Client: An aspartate on a strand of this Streptomyces RelE/ParE family toxin is met by both chains of my antibody Fv. What surrounds it?

Target: MYKLRYSPPVEAVWDSLPDQARDEFTRAIAAACDDPWKHTKPRGEDPRDVRRILHLQHTVAGLLIMEAATFGRIYVDSLDYLS

Starting design: VH: DVQLQESGPSLVKPSQTLSLTCSVTGDSISRKVWSWIRKFPGNRLEYMGFVTPNDKQYYNPSLKSRISITRDTSKNQYYLDLNSVTTEDTATYYCANLNGEYWGQGTLVTVSA VL: DIVLTQSPATLSVTPGNSVSLSCRASQSVEEFLHWYQQKSHESPRLLIKYVAFSESGIPSRFSGSGSGTDFTLSINSVETEDFGMYFCQQSYKKYKTFGGGTKLEIK

In silico complex, binder last:
């Protein structure tokens, strides 16, 4: 189980998304928090890379997985809007 | 590869508007958050503001009445306008994406009579 | 505004020695603290994000630590290309702020 972390500028993008794009991202990020290794792709070729890409129809998010002793964290490092 | 390049005048007179262009290659500006940052003499950095993919602007409160950030997606450029400048606005101006992964080279703007 | 206070203002070091740069925040920024390097006549370069995560291509001699209000950038075995300015920056608030910087120079 991973806790989601994001900065206010990323939140501003998230809040400004059109409804369809925002709903798609919100559902997909929830799934990634449950199991990020299953629901995201590595940024490069290494499947264990903690830098993840969440590529959806309307958005692309750059994520960072950080493990901790009690719980992991997922940072939304960037959120791009595709249309 | 995403690349950013600032352009505009290097000298602006007090009370005028400072206008800069950031030209972006390697990605569409309509997709990302884009920022302006400046570095004053003495190495102090100030975050000026940003614009979102849905064309929402967020400005540093210290600049809010004087700053405008706009985009032209057909030219893949975004812009800084800073009104009513004084000598205290002399700085090197940078364009950058939100998370600071890509920066322009910077352009020195001097405000002097 | 969140004020980031960096110390020391100037740090003189002989190449090969290790150094630590301090950043203190006026209020907790949790883990939303990042480090930049800026060499003369260059743009800022992101080194470390979220306290301790190294950006791609950053040498392993750079590391970050801390939490809340107290943060440290460590450079193990400083090399000649490391001299320049170092800034911390918080993204905990919408309006990001930078520290005043530490100048790393040759002793």
């Amino acid at each position: 189980m991973y806790k989601l972390r994001y900065s206010p500028p990323v939140e501003a993008v998230w809040d400004s998304l059109p409804d369809q794009a925002r709903d798609e991202f919100t559902r997909a990020i929830a799934a990634a928090c449950d199991d990020p290794w299953k629901h995201t792709k590595p940024r490069g070729e290494d499947p264990r890379d903690v830098r993840r890409i969440l590529h959806l129809q309307h958005t692309v998010a750059g994520l960072l997985i950080m493990e901790a002793a009690t719980f992991g964290r997922i940072y939304v490092d960037s959120l791009d809007y595709l249309s | 590869d995403v690349q950013l390049q600032e352009s505009g005048p290097s000298l602006v007179k007090p009370s005028q508007t400072l206008s800069l262009t950031c030209s972006v290659t390697g990605d569409s500006i309509s997709r990302k958050v884009w920022s302006w940052i400046r570095k004053f003499p003495g190495n102090r950095l100030e975050y000026m503001g940003f614009v979102t993919p849905n064309d929402k602007q967020y400005y540093n409160p210290s600049l809010k009445s004087r700053i405008s950030i706009t985009r032209d997606t057909s030219k893949n450029q975004y812009y800084l306008d800073l009104n009513s400048v004084t000598t205290e606005d002399t700085a090197t101006y940078y364009c950058a994406n939100l998370n600071g992964e890509y920066w322009g080279q910077g352009t020195l703007v001097t405000v002097s009579a | 505004d969140i004020v980031l206070t960096q110390s020391p203002a100037t740090l003189s070091v002989t190449p090969g020695n290790s150094v630590s740069l301090s950043c203190r925040a006026s209020q907790s920024v949790e883990e939303f603290l990042h480090w930049y390097q800026q060499k003369s006549h260059e743009s800022p370069r992101l080194l470390i994000k979220y306290v301790a995560f190294s950006e791609s291509g950053i040498p392993s001699r750079f590391s970050g630590s801390g939490s809340g209000t107290d943060f440290t950038l460590s450079i193990n075995s400083v090399e000649t290309e490391d001299f320049g300015m170092y800034f911390c920056q918080q993204s905990y608030k919408k309006y990001k702020t930078f520290g005043g910087g530490t100048k790393l120079e040759i002793k």

Consultant: That is D77, which hydrogen-bonds with HC N99 and LC Y50 and forms a salt bridge with LC K49. The light chain covers the neighboring strands, while the heavy chain meets the helical stretch from P9 to S16. Numbering is sequential along each chain, and residues without HC or LC are the target's. All structures and binding outcomes here are predictions from modeled complexes, not measurements.

Client: What does LC F32N do?

Consultant: It is predicted to bind far worse than the start, our running best. This CDR-L1 ring lies against R5, Y6 and S7, whereas asparagine only grazes Y75. A small polar group probably cannot replace that broad surface.

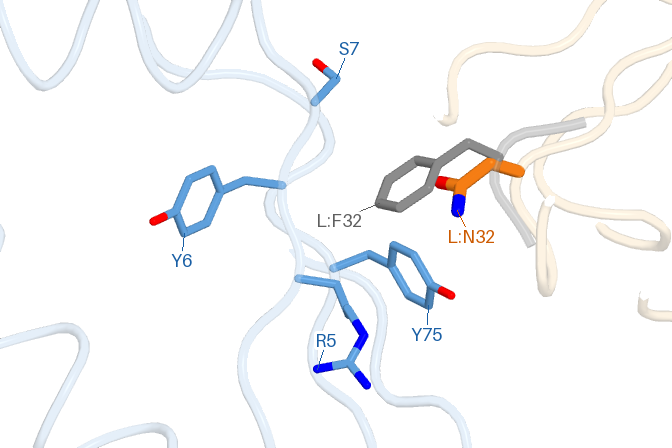
LC F32N near R5, Y6, S7 and Y75, with the old side chain gray, the new one orange and target residues blue. Each close-up shows one of several predicted models, with close polar atoms joined by dashes; the text follows the consensus of the predictions, so the two can differ.

Client: And HC F50L + LC Y50S?

Consultant: This mutant ranks far lower. The original rings, in CDR-H2 and CDR-L2, cover P9 and the L64, Y75 and D77 patch respectively. The mutant's placement is too uncertain to say what replaces those contacts.

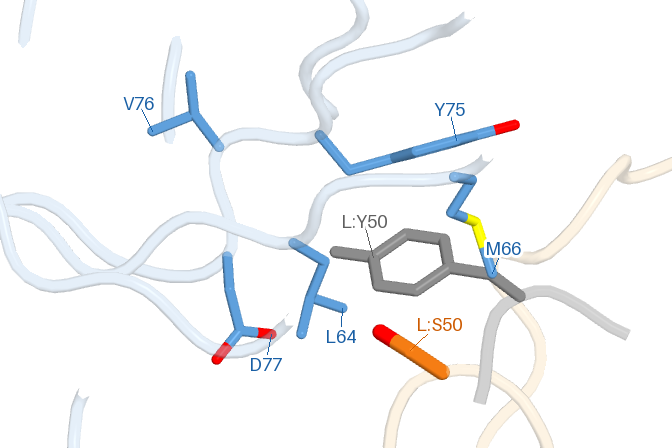
LC Y50S with L64, M66, Y75, V76 and D77.

Client: How about LC F53L + LC S56A, in CDR-L2?

Consultant: They come out behind in the prediction. Leucine keeps L64 but gives up the ring's contacts with V50 and R51, and alanine cannot make serine's hydrogen bond to R51. Either loss could matter.

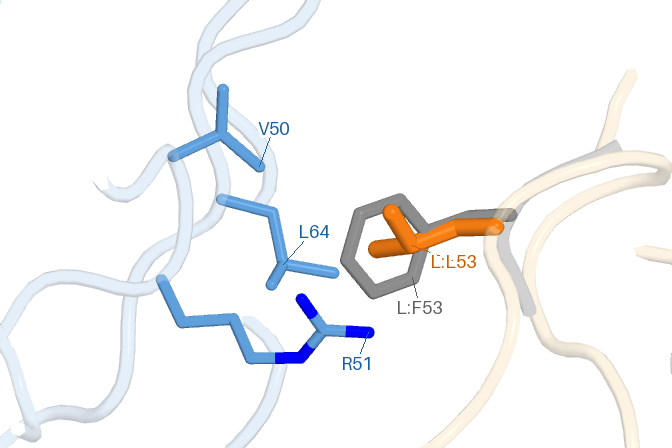
LC F53L beside V50, R51 and L64.

Client: What happens with HC Y58I?

Consultant: The change is predicted to destabilize the complex. This CDR-H2 tyrosine rests on A12, and the shorter, branched isoleucine seems unable to reach it. HC N99 also loses its bond to D77.

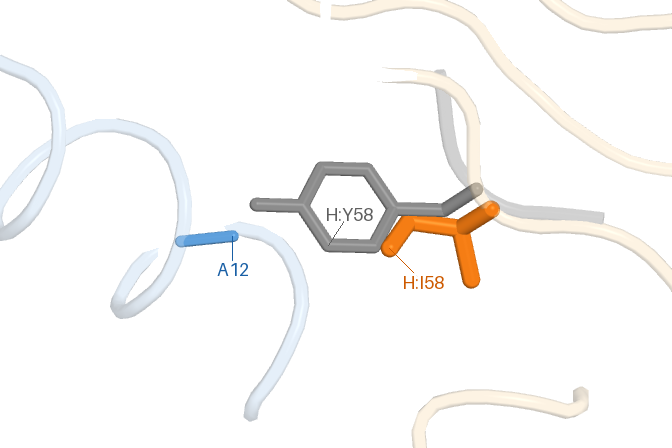
HC Y58I near A12.

Client: Does HC N99R suit that aspartate?

Consultant: It ranks far lower. In CDR-H3, arginine replaces a hydrogen bond to D77 with a salt bridge, but brings positive charge near R43, which loses its pairing with HC E101. That cost may outweigh the new bridge.

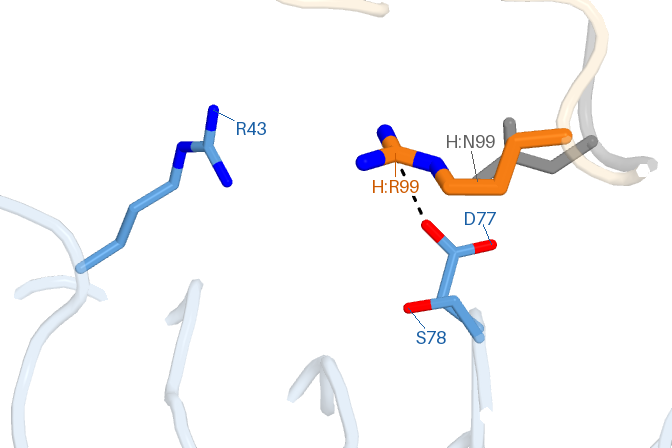
HC N99R with R43, D77 and S78.

Client: What about HC N54K + LC Y50L?

Consultant: Predicted binding is far worse. The CDR-H2 lysine lies along S16, L17 and P18 but lacks asparagine's bond to the S16 backbone. Leucine retains Y75 while losing L64 and D77. The tyrosine's ring and hydroxyl may both matter, though neither change is isolated.

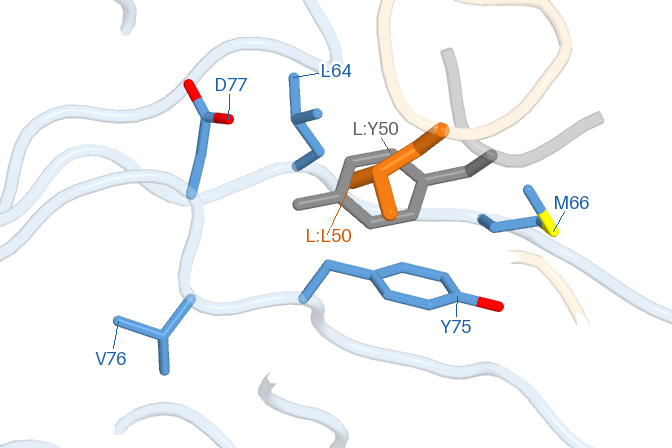
LC Y50L among L64, M66, Y75, V76 and D77.

Client: And LC E30D + LC S91D?

Consultant: The ranking is about level. The shorter CDR-L1 acid still pairs with R5, and the CDR-L3 aspartate settles against S7. Elsewhere, gains at V13 and Y81 may offset lost bonds to D77 and R43.

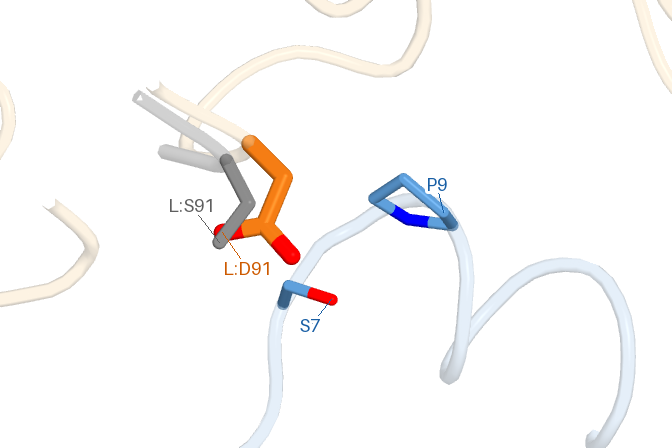
LC S91D near S7 and P9.

Client: How does HC K32R fare?

Consultant: It comes out behind in the prediction. In CDR-H1, arginine preserves the salt bridge to D80 but loses lysine's packing against it, a modest difference that may not fully explain the result.

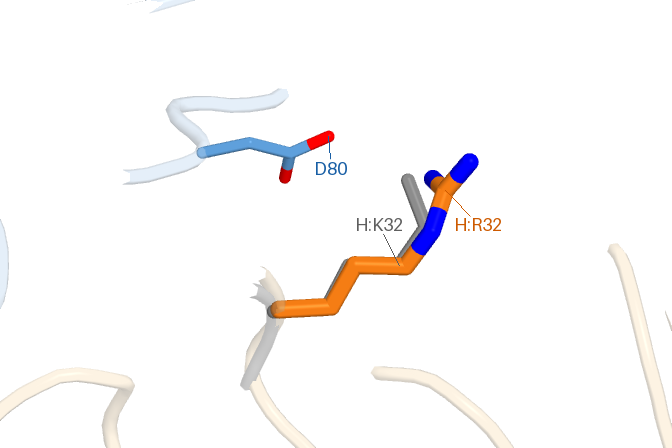
HC K32R beside D80.

Client: What does HC Y102H change?

Consultant: The ranking hardly moves. This CDR-H3 tyrosine only brushes R43, and histidine makes no lasting contact. HC E101 loses its bridge to R43, while HC N99 gains contact with D77, perhaps compensating.

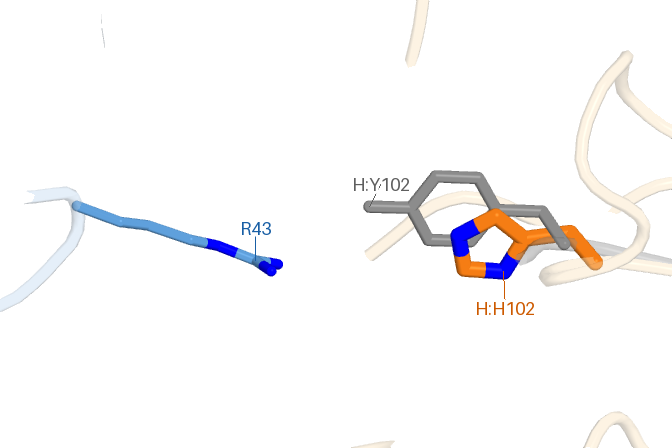
HC Y102H near R43.

Client: And LC A52L + LC Y92A?

Consultant: Together they are predicted to stabilize the complex, and become the running best. Neither the CDR-L2 leucine nor the CDR-L3 alanine gains a direct contact, so the effect may be indirect. HC R31 now meets Y81, HC V33 meets V13, and LC F53 trades R51 for I65. Neither change can be credited alone.

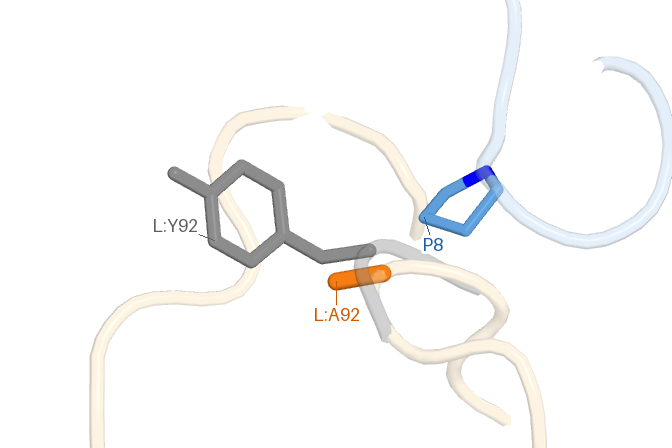
LC Y92A near P8.

Client: On that design, what about HC Y58K + LC E55L?

Consultant: The mutant ranks far lower. Lysine loses A12, as isoleucine did, and the CDR-L2 leucine gives up glutamate's faint touch on R51. The newly gained contacts with Y81, V13 and I65 also disappear.

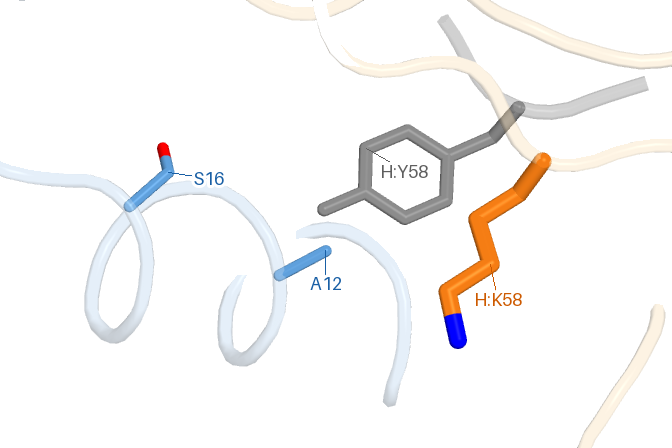
HC Y58K near A12 and S16.

Client: How does LC E31L do?

Consultant: It is predicted to destabilize the complex greatly. The CDR-L1 glutamate bridges R5 and R73 and hydrogen-bonds to Y75. Leucine offers only nonpolar contact with M66 and Y75, so this basic patch appears to need an acid.

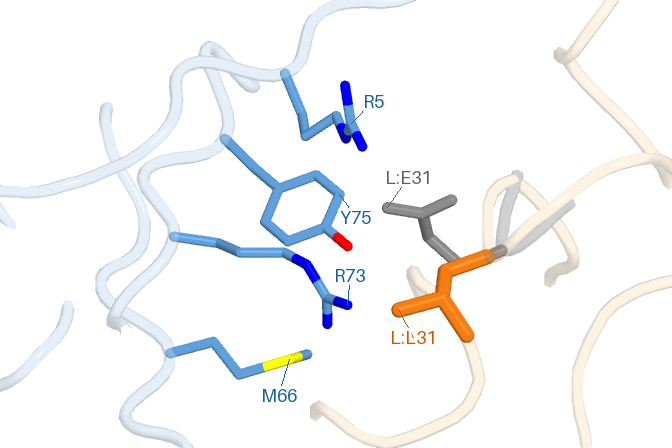
LC E31L among R5, M66, R73 and Y75.

Client: And HC F50S + LC K93F?

Consultant: They fall far behind in the prediction. Serine leaves the P9 contact unfilled, and the CDR-L3 phenylalanine merely skims P8, much as lysine did. Losing an aromatic face against proline is a plausible cause, though unproven in a pair.

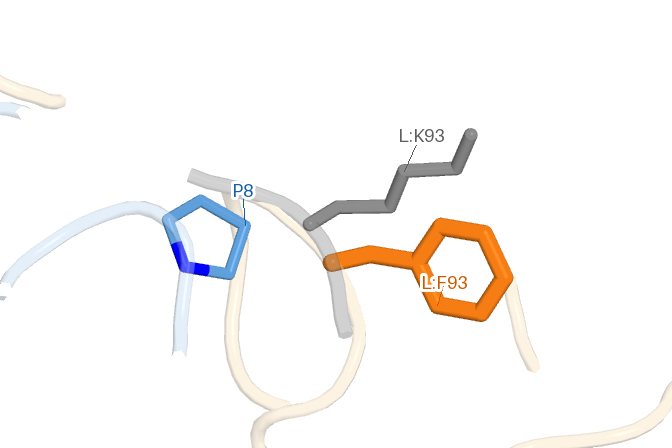
LC K93F near P8.

Client: What of LC S91K + LC K93W, both in CDR-L3?

Consultant: That mutant is predicted to bind far worse. Old and new side chains alike only brush the region around P8, so direct contacts explain little. The added bulk may shift the fit, since HC E101 loses R43 and LC F53 loses I65.

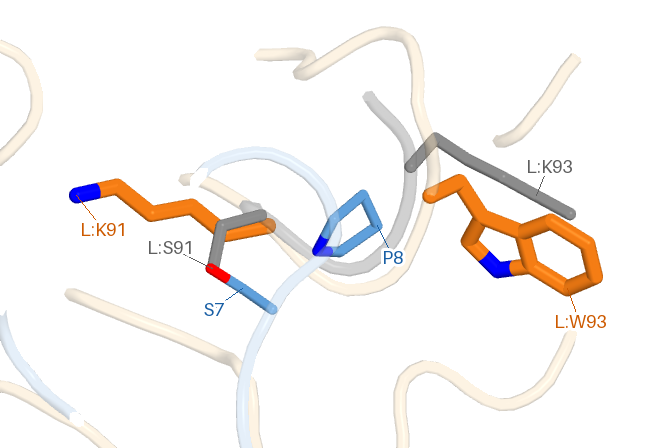
LC S91K + LC K93W near S7 and P8.

Client: What about LC F53V alone?

Consultant: It ranks lower. In the running best, the ring spans L64, I65, M66 and Y75, while valine keeps only L64 and M66. As with leucine, a smaller side chain seems to underfill this hydrophobic patch.

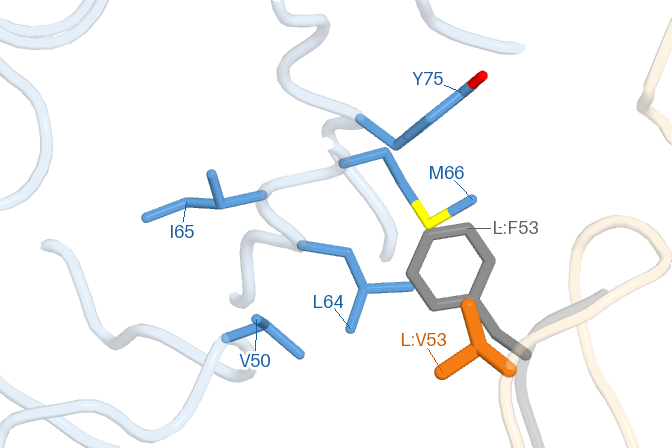
LC F53V with V50, L64, I65, M66 and Y75.

Client: And HC P53Y?

Consultant: It comes out ahead in the prediction and becomes the running best. Where the CDR-H2 proline touches just Y81, tyrosine packs against V13, S16, L17, D80 and Y81. It hydrogen-bonds to the L79 and Y81 backbones, and its own backbone bonds to S16. Filling this space between helix and strand probably outweighs HC N54's lost bond to S16.

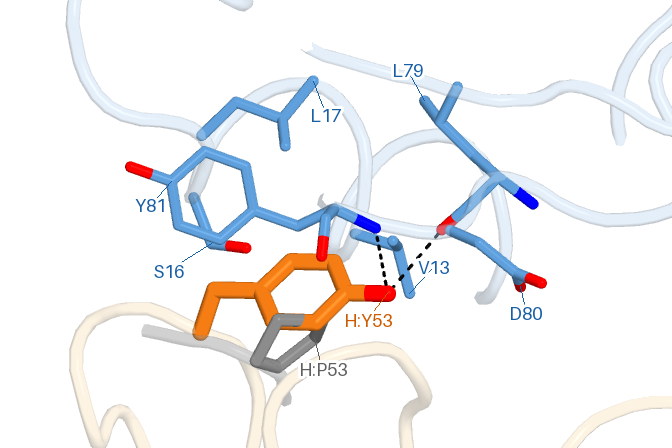
HC P53Y among V13, S16, L17, L79, D80 and Y81.

Client: With that in place, how about HC N54G + HC L98Y?

Consultant: Predicted binding is about unchanged. Glycine gives up S16, while the CDR-H3 tyrosine exchanges leucine's P9 contact for V10, V13 and a bond to the D77 backbone. HC N99 loses its D77 bond, so gains and losses may cancel.

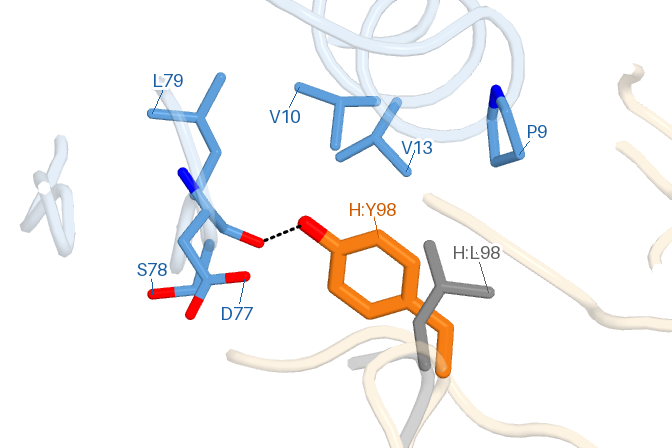
HC L98Y with P9, V10, V13, D77, S78 and L79.

Client: What does HC K32R do in this background?

Consultant: It ranks about even with the running best. Here arginine keeps both the salt bridge and the packing with D80, which may explain why the earlier penalty is absent, although LC S56 loses its bond to R51.

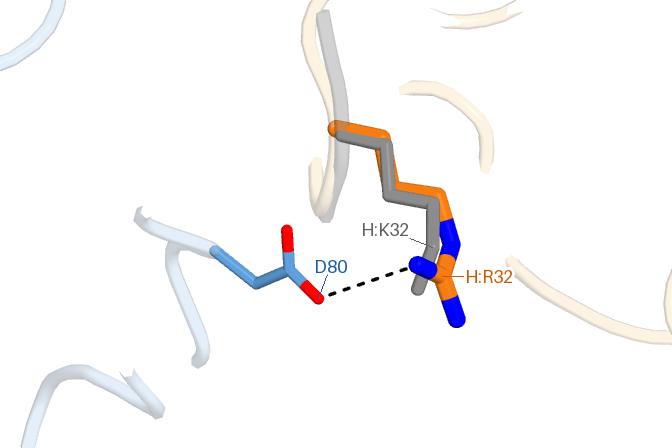
HC K32R next to D80.

Client: Which design is best overall, and what does this target want?

Consultant: The design carrying HC P53Y + LC A52L + LC Y92A, which is predicted to bind far better than the start and has a confidently modeled interface.

Final design: VH: DVQLQESGPSLVKPSQTLSLTCSVTGDSISRKVWSWIRKFPGNRLEYMGFVTYNDKQYYNPSLKSRISITRDTSKNQYYLDLNSVTTEDTATYYCANLNGEYWGQGTLVTVSA VL: DIVLTQSPATLSVTPGNSVSLSCRASQSVEEFLHWYQQKSHESPRLLIKYVLFSESGIPSRFSGSGSGTDFTLSINSVETEDFGMYFCQQSAKKYKTFGGGTKLEIK

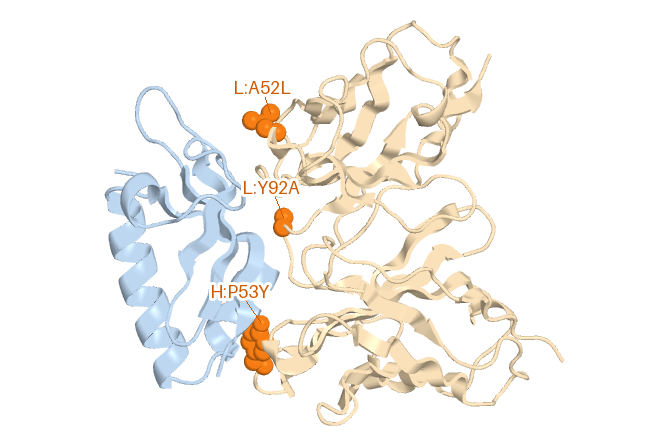
The final complex, with the target pale blue, the binder pale orange and side chains that differ from the start as orange spheres.

Consultant: The predictions favor broad aromatic contacts: HC Y53 between V13 and Y81, HC Y58 on A12, LC F32 along R5 to S7, and LC F53 over the L64 patch. HC F50 on P9 and LC Y50 by D77 also look worth keeping, though that evidence comes from paired changes. LC L52 and LC A92 are favored together.

Among polar positions, the predictions favor an acid at LC 31 facing R5 and R73, and a neutral hydrogen-bonding residue at HC N99 for D77. Lysine at HC 32 pairs with D80, and arginine at best matches it. They argue against shrinking the interface rings, putting arginine at HC 99 near R43, or enlarging LC 91 and LC 93 together.